A minibinder against the Fe-S assembly protein IscX

The surface that the binder covered lay mostly along the C-terminal helix of IscX, a small Fe-S assembly protein, here from Chloroflexota. A methionine and a valine formed a nonpolar patch there, bordered by glutamates and an arginine, with an aspartate and a threonine from an earlier stretch of the chain to one side. All structures and binding outcomes described here came from computational prediction, and none was measured.

Target sequence: MADPLYWDDAYPIALLLRTAHPNVADPTTLDLNLLRDWVIGLDGFSDDRDAWPVEWLERIQMEWVELL

Starting binder, 81 residues: SEEEKEELKEKLLLIIRTLLKLLRMLKEKYKDDPDNEGAKKLMEEVARRIKIKLEIVEEIDGEDKELIKFKEDFKEVMAQN

This is the structural model for those sequences.
């Protein structure tokens, strides 16, 4: 991948998640542990897998809602 | 075009509904953690995005029934400060 992904790249992460999981109708219903695992599994994810502030996962949810 | 405006309105209403749901969830989750600056900034950002979108929908169709409901819902959520 051309650009690495970090936890604070909420909008690029949300774009990739929407593409990978087109069946998610409402990102606010997702278990945050599942969401975390999906983010870590993205190609190019380059941040610390153990240092994820919950608020950043919730920011990713907000960005994904914007893409609906 | 009028078709494009109607599509935009419907998309924004879906987004507003879902952001209001998120805002309620965040306010409940962090109600006993007022010093959490990250959560506070996130809730402020969600609210700001809702307000902007409400204004856009009002410009398209200020009499839309769902818009009127969501404006009331937003006022109620924000009053819970």
């Amino acid at each position: 991948m051309a650009d690495p992904l970090y936890w604070d790249d909420a909008y690029p992460i949300a774009l990739l998640l929407r593409t990978a999981h087109p069946n998610v109708a409402d990102p606010t219903t997702l278990d945050l542990n599942l969401l975390r695992d999906w983010v870590i599994g993205l190609d190019g994810f380059s941040d610390d897998r153990d240092a994820w502030p919950v608020e950043w996962l919730e920011r990713i949810q907000m960005e994904w809602v914007e893409l609906l | 075009s009028e078709e494009e405006k109607e599509e935009l309105k419907e998309k924004l209403l879906l987004i507003i509904r879902t952001l209001l749901k998120l805002l309620r969830m965040l306010k409940e989750k962090y109600k006993d953690d007022p010093d959490n600056e990250g959560a506070k900034k996130l809730m402020e950002e969600v609210a700001r995005r809702i307000k902007i979108k409400l204004e856009i929908v009002e410009e398209i169709d200020g009499e839309d029934k769902e818009l009127i409901k969501f404006k009331e819902d937003f006022k109620e959520v924000m009053a819970q400060n």

The starting binder met this surface with two helices. From its first helix, I15 lay against target E66, T18 against V65 and L68, L19 against V65, and L22 against T28 and M62. Binder K21 formed a salt bridge with target D26, while K29 and Y30 engaged E58. From the second helix, L42, E45, V46 and R49 gathered around target M62, with R49 pairing with E63 and E66, and K53 with E66. In each round, a script edited the best design so far, and the result was compared with that design. All edits refer to binder positions.

Round 1 tried N36Y, and predicted affinity for the target was about unchanged. N36 sat in the loop between the binder's first two helices and made a hydrogen bond to target E55. Tyrosine kept a hydrogen bond to that glutamate and also rested against it, but the extra contact at this polar edge apparently counted for little. The starting design remained the best so far.

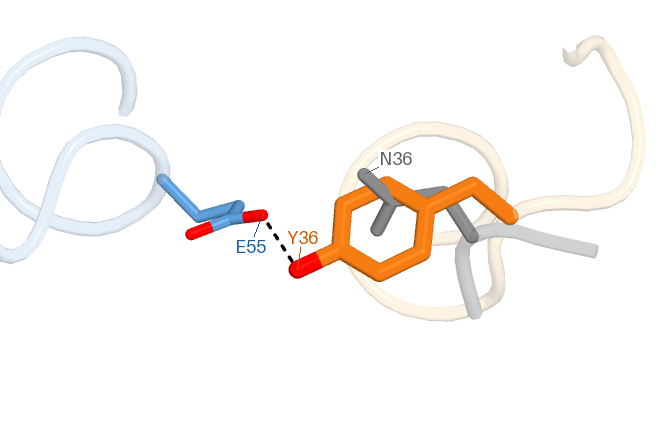
N36Y beside target E55, with the old side chain in gray, the new one in orange and target residues in blue. In every panel, a dashed line is a polar contact in that particular model; the text follows the consensus of the predictions, so the two can differ.

In round 2 the edit was L19F, and the computed binding was improved relative to the best design so far. Leucine at this first-helix position had reached only target V65, whereas phenylalanine spread across M62, V65 and E66. A broad ring can cover methionine, valine and the nonpolar stem of a glutamate together, and that wider coverage probably explained the gain. L19F was carried forward.

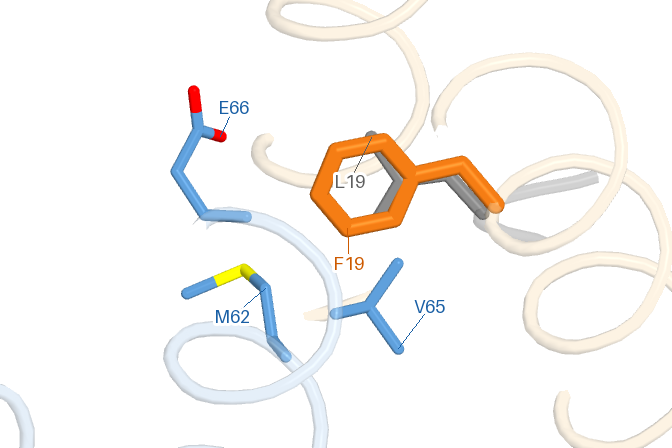
L19F with target M62, V65 and E66.

L42A, in round 3, appeared to impair predicted binding severely. L42, on the second helix, had lain across target E58, R59 and M62. With alanine there, the binder could no longer be placed reliably on the target, so there were no new contacts to read. A lone methyl group was presumably too short to span this stretch of the target helix. Leucine stayed.

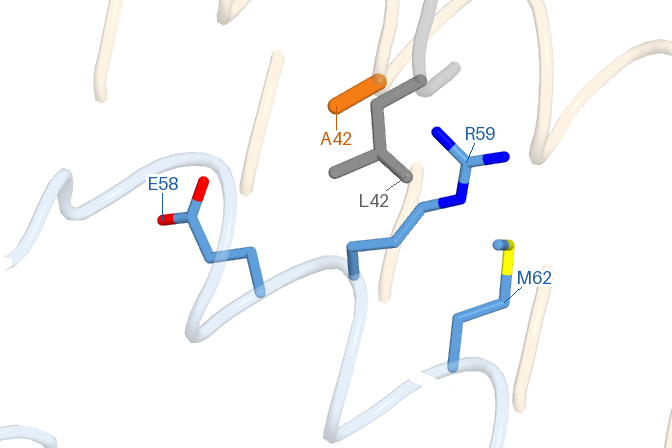
L42A with target E58, R59 and M62.

My read on round 4, L22F, was a large gain in predicted affinity. Leucine had touched target T28 and M62, and phenylalanine held on to both while extending to E58 and Q61. Nearby, binder L26 lost its contact with E58. The ring seemed to fill the space between T28 and the target's C-terminal helix more completely than leucine had. The best design so far now carried F19 and F22.

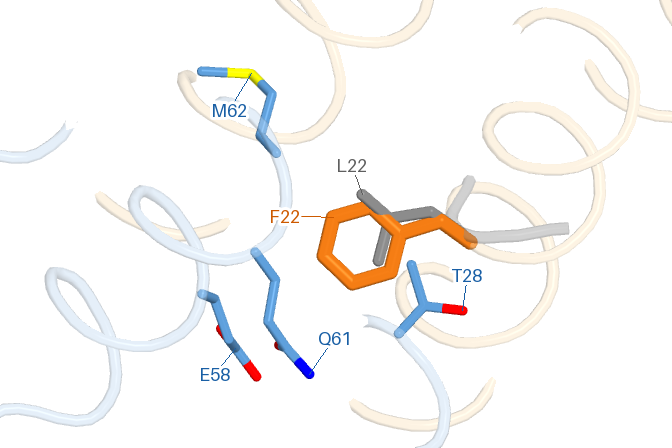
L22F among target T28, E58, Q61 and M62.

With F19L+Y30S in round 5, the complex was predicted to be much less stable. Leucine at 19 fell back to target V65 alone, giving up M62 and E66. Y30 had both leaned on target E58 and hydrogen-bonded to it, while serine made no lasting contact. Binder T18 also lost target L68, and although L26 regained E58 and N36 bonded to E55, these did not compensate. This round alone could not divide the loss between the edits, and both were dropped.

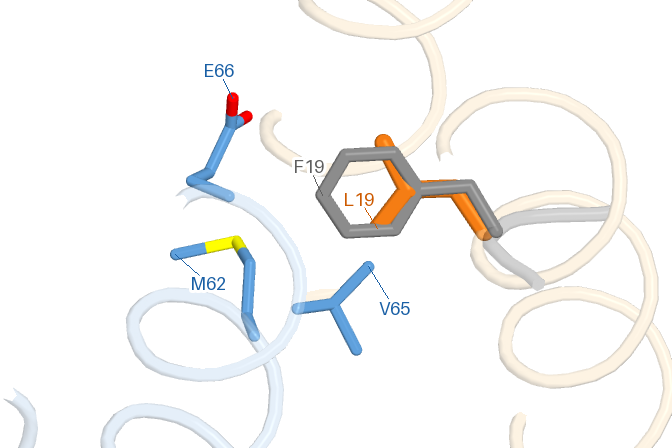
The F19L edit of this pair, with target M62, V65 and E66.

After T18R in round 6, predicted affinity was sharply reduced. The first-helix threonine had sat against target V65 and L68, at the very end of the target chain. Arginine kept V65, lost L68 and stretched toward D26, touching it without forming a salt bridge. Binder N36 picked up its hydrogen bond to E55, to no evident benefit. I inferred that a long, charged side chain fitted this corner less well than a compact one, and T18 was retained.

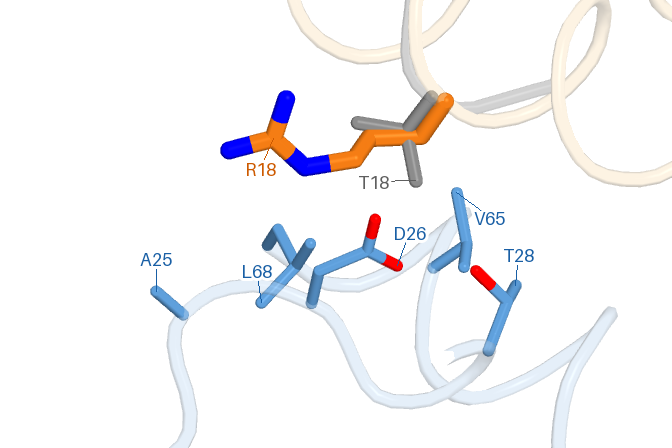
T18R with target A25, D26, T28, V65 and L68.

Round 7 brought Y30R, and computed binding was weaker than for the best design so far. Arginine might seem a natural partner for target E58, but it found no stable contact with the target, so the tyrosine's hydrogen bond and packing were both lost. Binder L26 returned to E58 and T18 slipped off L68. As with serine earlier, the replacement failed to engage E58, which suggested that a rigid ring held a hydrogen-bonding group in the right place. Y30 stayed.

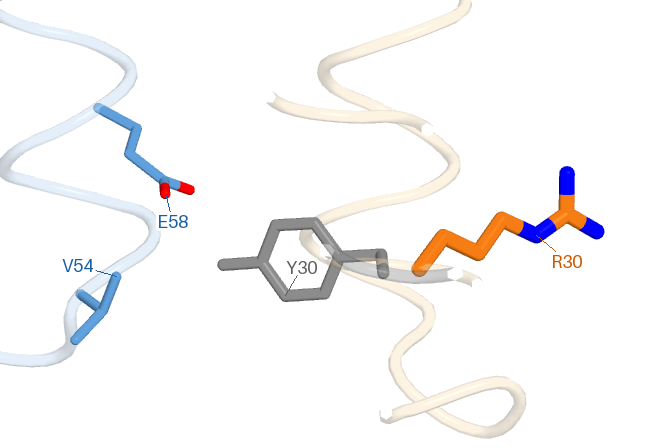
Y30R near target V54 and E58.

F19L on its own, in round 8, appeared to weaken predicted binding. Leucine again touched only target V65, where phenylalanine had also covered M62 and E66. Binder I15 picked up E66, while T18 lost L68. The ring at 19 therefore still mattered with F22 present, and it was kept. Because this loss was smaller than that of F19L+Y30S, the serine had probably done harm of its own in round 5.

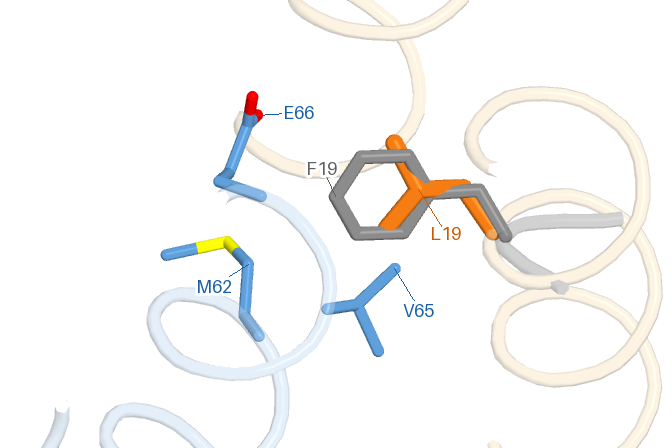
F19L with target M62, V65 and E66.

For round 9, K53R, my read was a large loss in predicted affinity. Lysine on the second helix had formed a salt bridge with target E66, and arginine did the same. Elsewhere, binder R49 came to rest against E66 and T18 lost L68. These small shifts did not explain so large a drop, though it showed that preserving a charge and its partner did not guarantee the same outcome. K53 was kept.

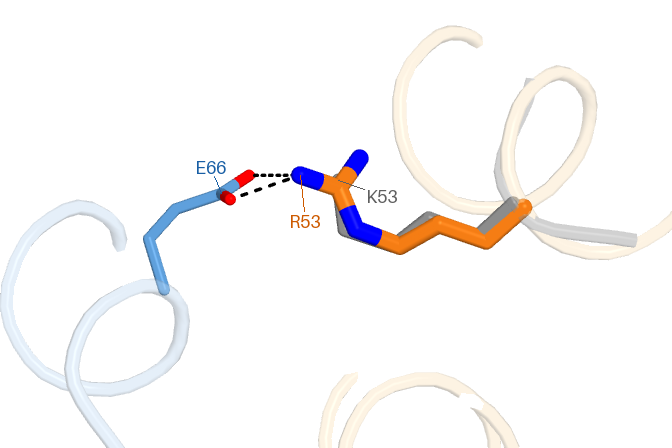
K53R beside target E66.

Given E45L in round 10, the complex was expected to be less stable. The second-helix glutamate had lain against target M62, and leucine did too, so the contacts offered no clear reason. One possibility was that the negative charge had been useful near target R59. Making a neighbor of M62 more hydrophobic was evidently not enough, and E45 remained.

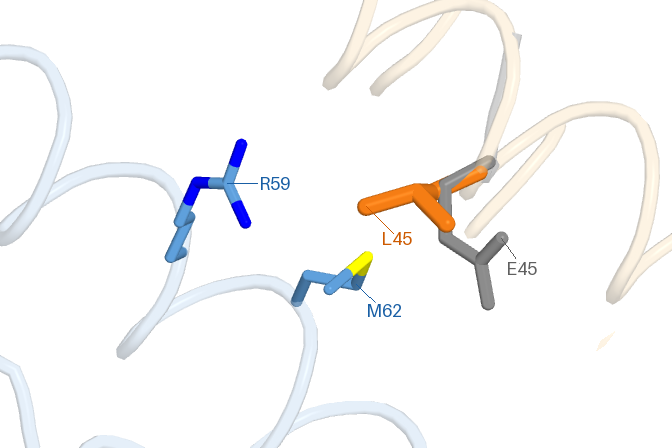
E45L with target R59 and M62.

Predicted affinity after L42R, in round 11, was essentially the same. Leucine's packing on target E58, R59 and M62 gave way to packing on E55 and R59, with salt bridges to E55 and E58, and binder L26 touched E58 again. The new charge pairs may have been offset by the loss of M62 and by the closeness of the arginine to the positive R59. Unlike alanine, this long side chain was tolerated, but it was not adopted.

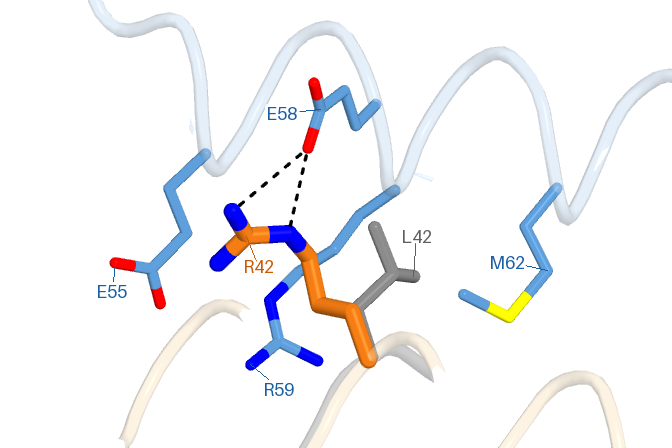
L42R among target E55, E58, R59 and M62.

In round 12 the edit was T18M, and computed binding weakened relative to the best design so far. Methionine kept the threonine's contacts with target V65 and L68 and added D26, while binder L26 gained E58 and N36 gained E55. The added contacts thus did not account for the result. Since both longer side chains tried at 18 had reached toward D26 and fared worse, the site seemed to prefer a small residue. Threonine stayed.

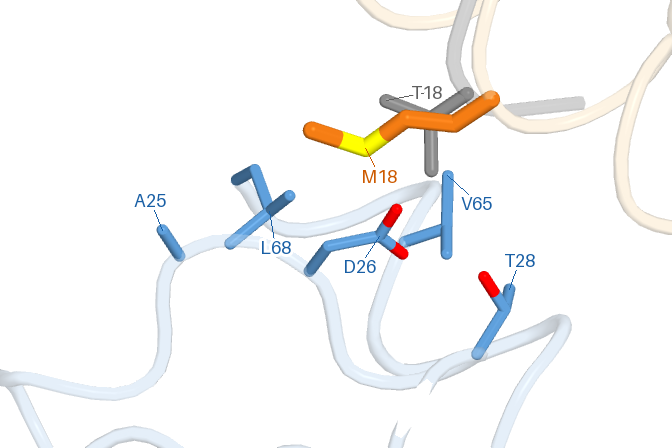
T18M with target A25, D26, T28, V65 and L68.

M25K+L42F, in round 13, appeared to improve predicted binding. M25, on the first helix, had only grazed target T28, whereas lysine donated a hydrogen bond to the T28 backbone. Phenylalanine at 42 covered E58, R59 and M62 as leucine had, presumably with a broader surface. Binder R49 also came close to the like-charged target R59. Either edit or both could have supplied the gain, and both were carried forward.

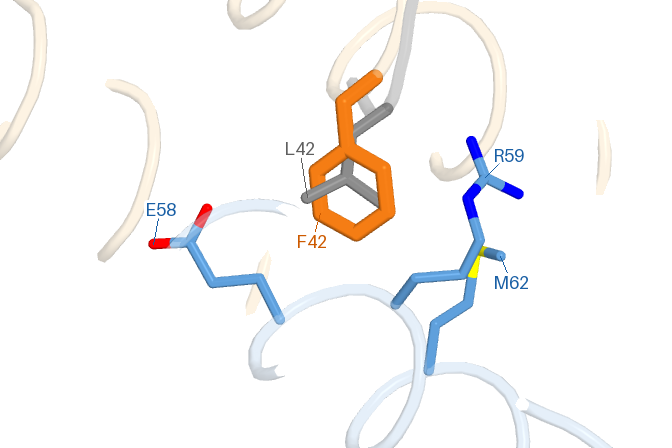
The L42F edit of this pair, with target E58, R59 and M62.

My read on L26R+F42W, in round 14, was a steep loss in predicted affinity. Binder L26 had made only glancing contact with target E58, while F42 had lain across E58, R59 and M62. The variant had no dependable modelled position on the target. Tryptophan may have been too bulky, or arginine may have disturbed the binder residues around E58, but the two could not be separated. Neither was kept.

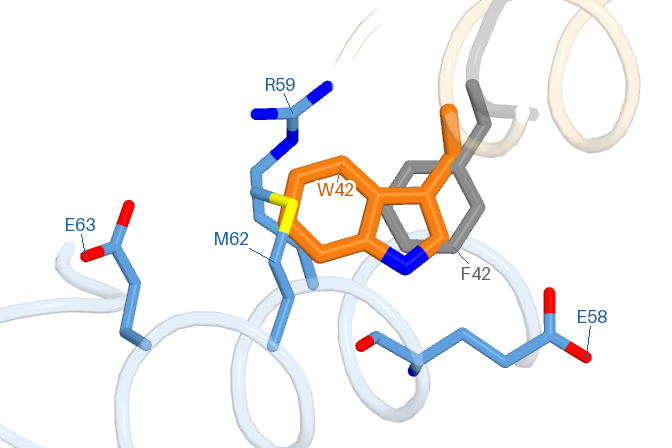
The F42W edit of this pair, laid onto the earlier design's pose, with target E58, R59, M62 and E63.

With R49K in round 15, the complex was predicted to be less stable. Arginine had rested on target M62 and formed salt bridges with both E63 and E66. Lysine packed against M62 and E66 and kept the E66 bridge, but lost E63. The close approach to the positive R59 disappeared and binder E45 paired with R59, yet this was not enough. Arginine's wide guanidinium group probably served the neighboring glutamates better than a single amine could, and R49 stayed.

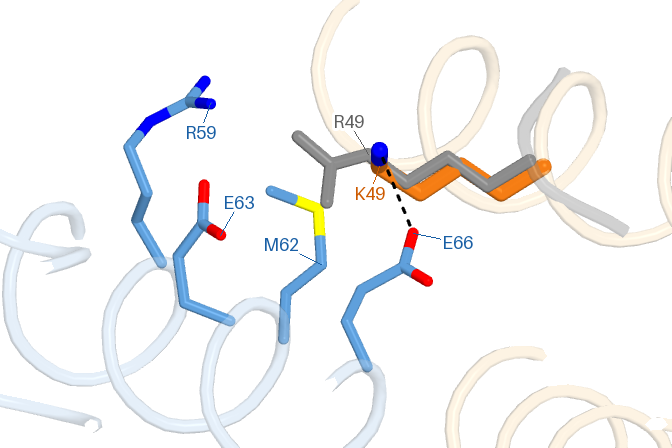
R49K with target R59, M62, E63 and E66.

After F19H+F42L in round 16, predicted affinity was reduced. Histidine still lay on target M62 and V65, but traded the packing on E66 for a hydrogen bond. Leucine at 42 touched the same E58, R59 and M62 as phenylalanine. Binder R49 settled against E66 and away from R59. Both edits shrank a nonpolar surface, a plausible cause, although neither could be blamed individually. Both were discarded.

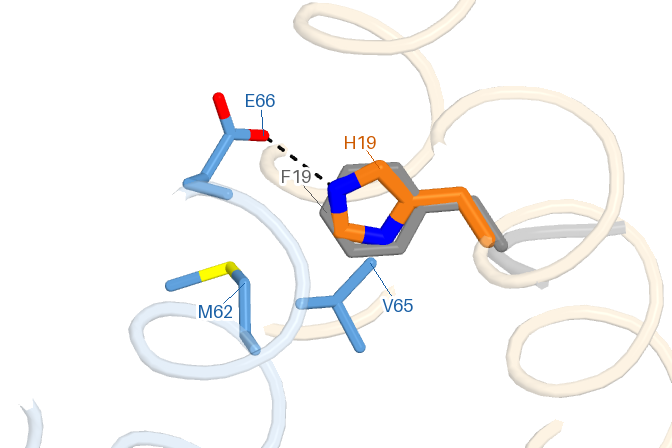
The F19H edit of this pair, with target M62, V65 and E66.

Round 17 tried F42L alone, and computed binding was weaker than for the best design so far. The partners of position 42 were still target E58, R59 and M62, and binder R49 moved away from R59, so the contacts did not reveal the cause. I inferred that the ring covered the same residues more fully. This isolated a benefit from F42 in the presence of K25, and meant that the loss in round 16 need not have come from histidine. F42 was retained.

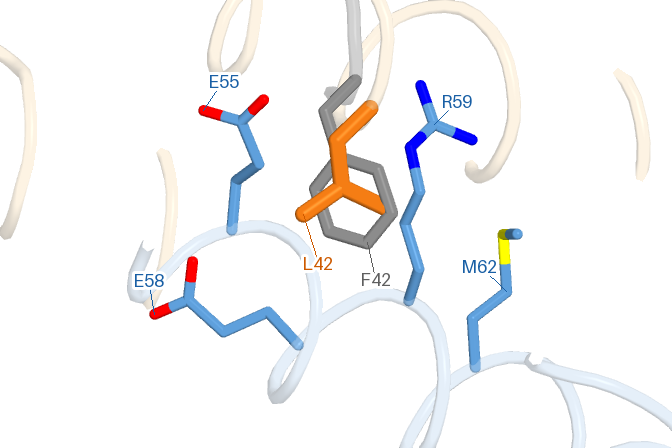
F42L with target E55, E58, R59 and M62.

The best design overall was the one from round 13, carrying L19F+L22F+M25K+L42F. It was predicted to bind far better than the starting design, with a confidently modelled interface.

Final binder: SEEEKEELKEKLLLIIRTFLKFLRKLKEKYKDDPDNEGAKKFMEEVARRIKIKLEIVEEIDGEDKELIKFKEDFKEVMAQN

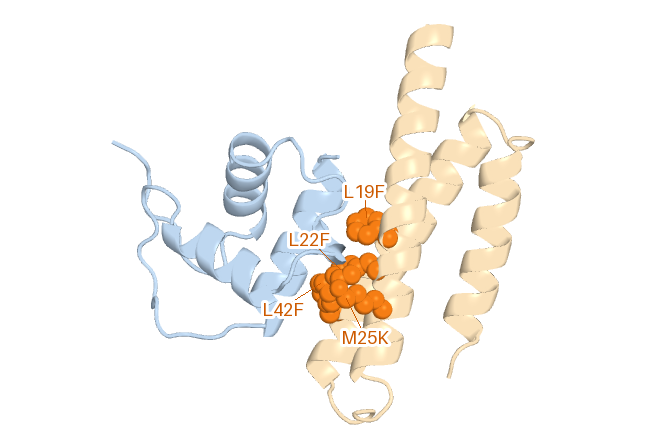
The whole final complex, with the target in pale blue, the binder in pale orange and side chains that differ from the start as orange spheres.

Taken together, the predictions favored a binder that surrounded target M62 with aromatic rings. Phenylalanine at binder position 19 covered M62, V65 and E66, at 22 it linked T28 to Q61 and M62, and at 42 it lay across E58, R59 and M62. Around this core they favored a compact threonine at 18 against target V65 and L68, tyrosine at 30 on E58, glutamate at 45 beside M62, arginine at 49 for E63 and E66, and lysine at 53 for E66. Binder K21 and K29 paired with target D26 and E58 but were never varied, and the lysine at 25, bonded to the T28 backbone, was never tested alone.

The predictions disfavored leucine in place of any of the three phenylalanines, alanine at 42, long side chains at 18, loss of the tyrosine at 30, leucine at 45, and the combination of R26 with W42. Although the target surface was acidic, adding arginine never improved predicted binding, and exchanging lysine and arginine at 49 or 53 weakened it. The modelled interface favored broad, well-fitted nonpolar cover over M62 and its neighbors, with the existing charge pairs around the rim left in place.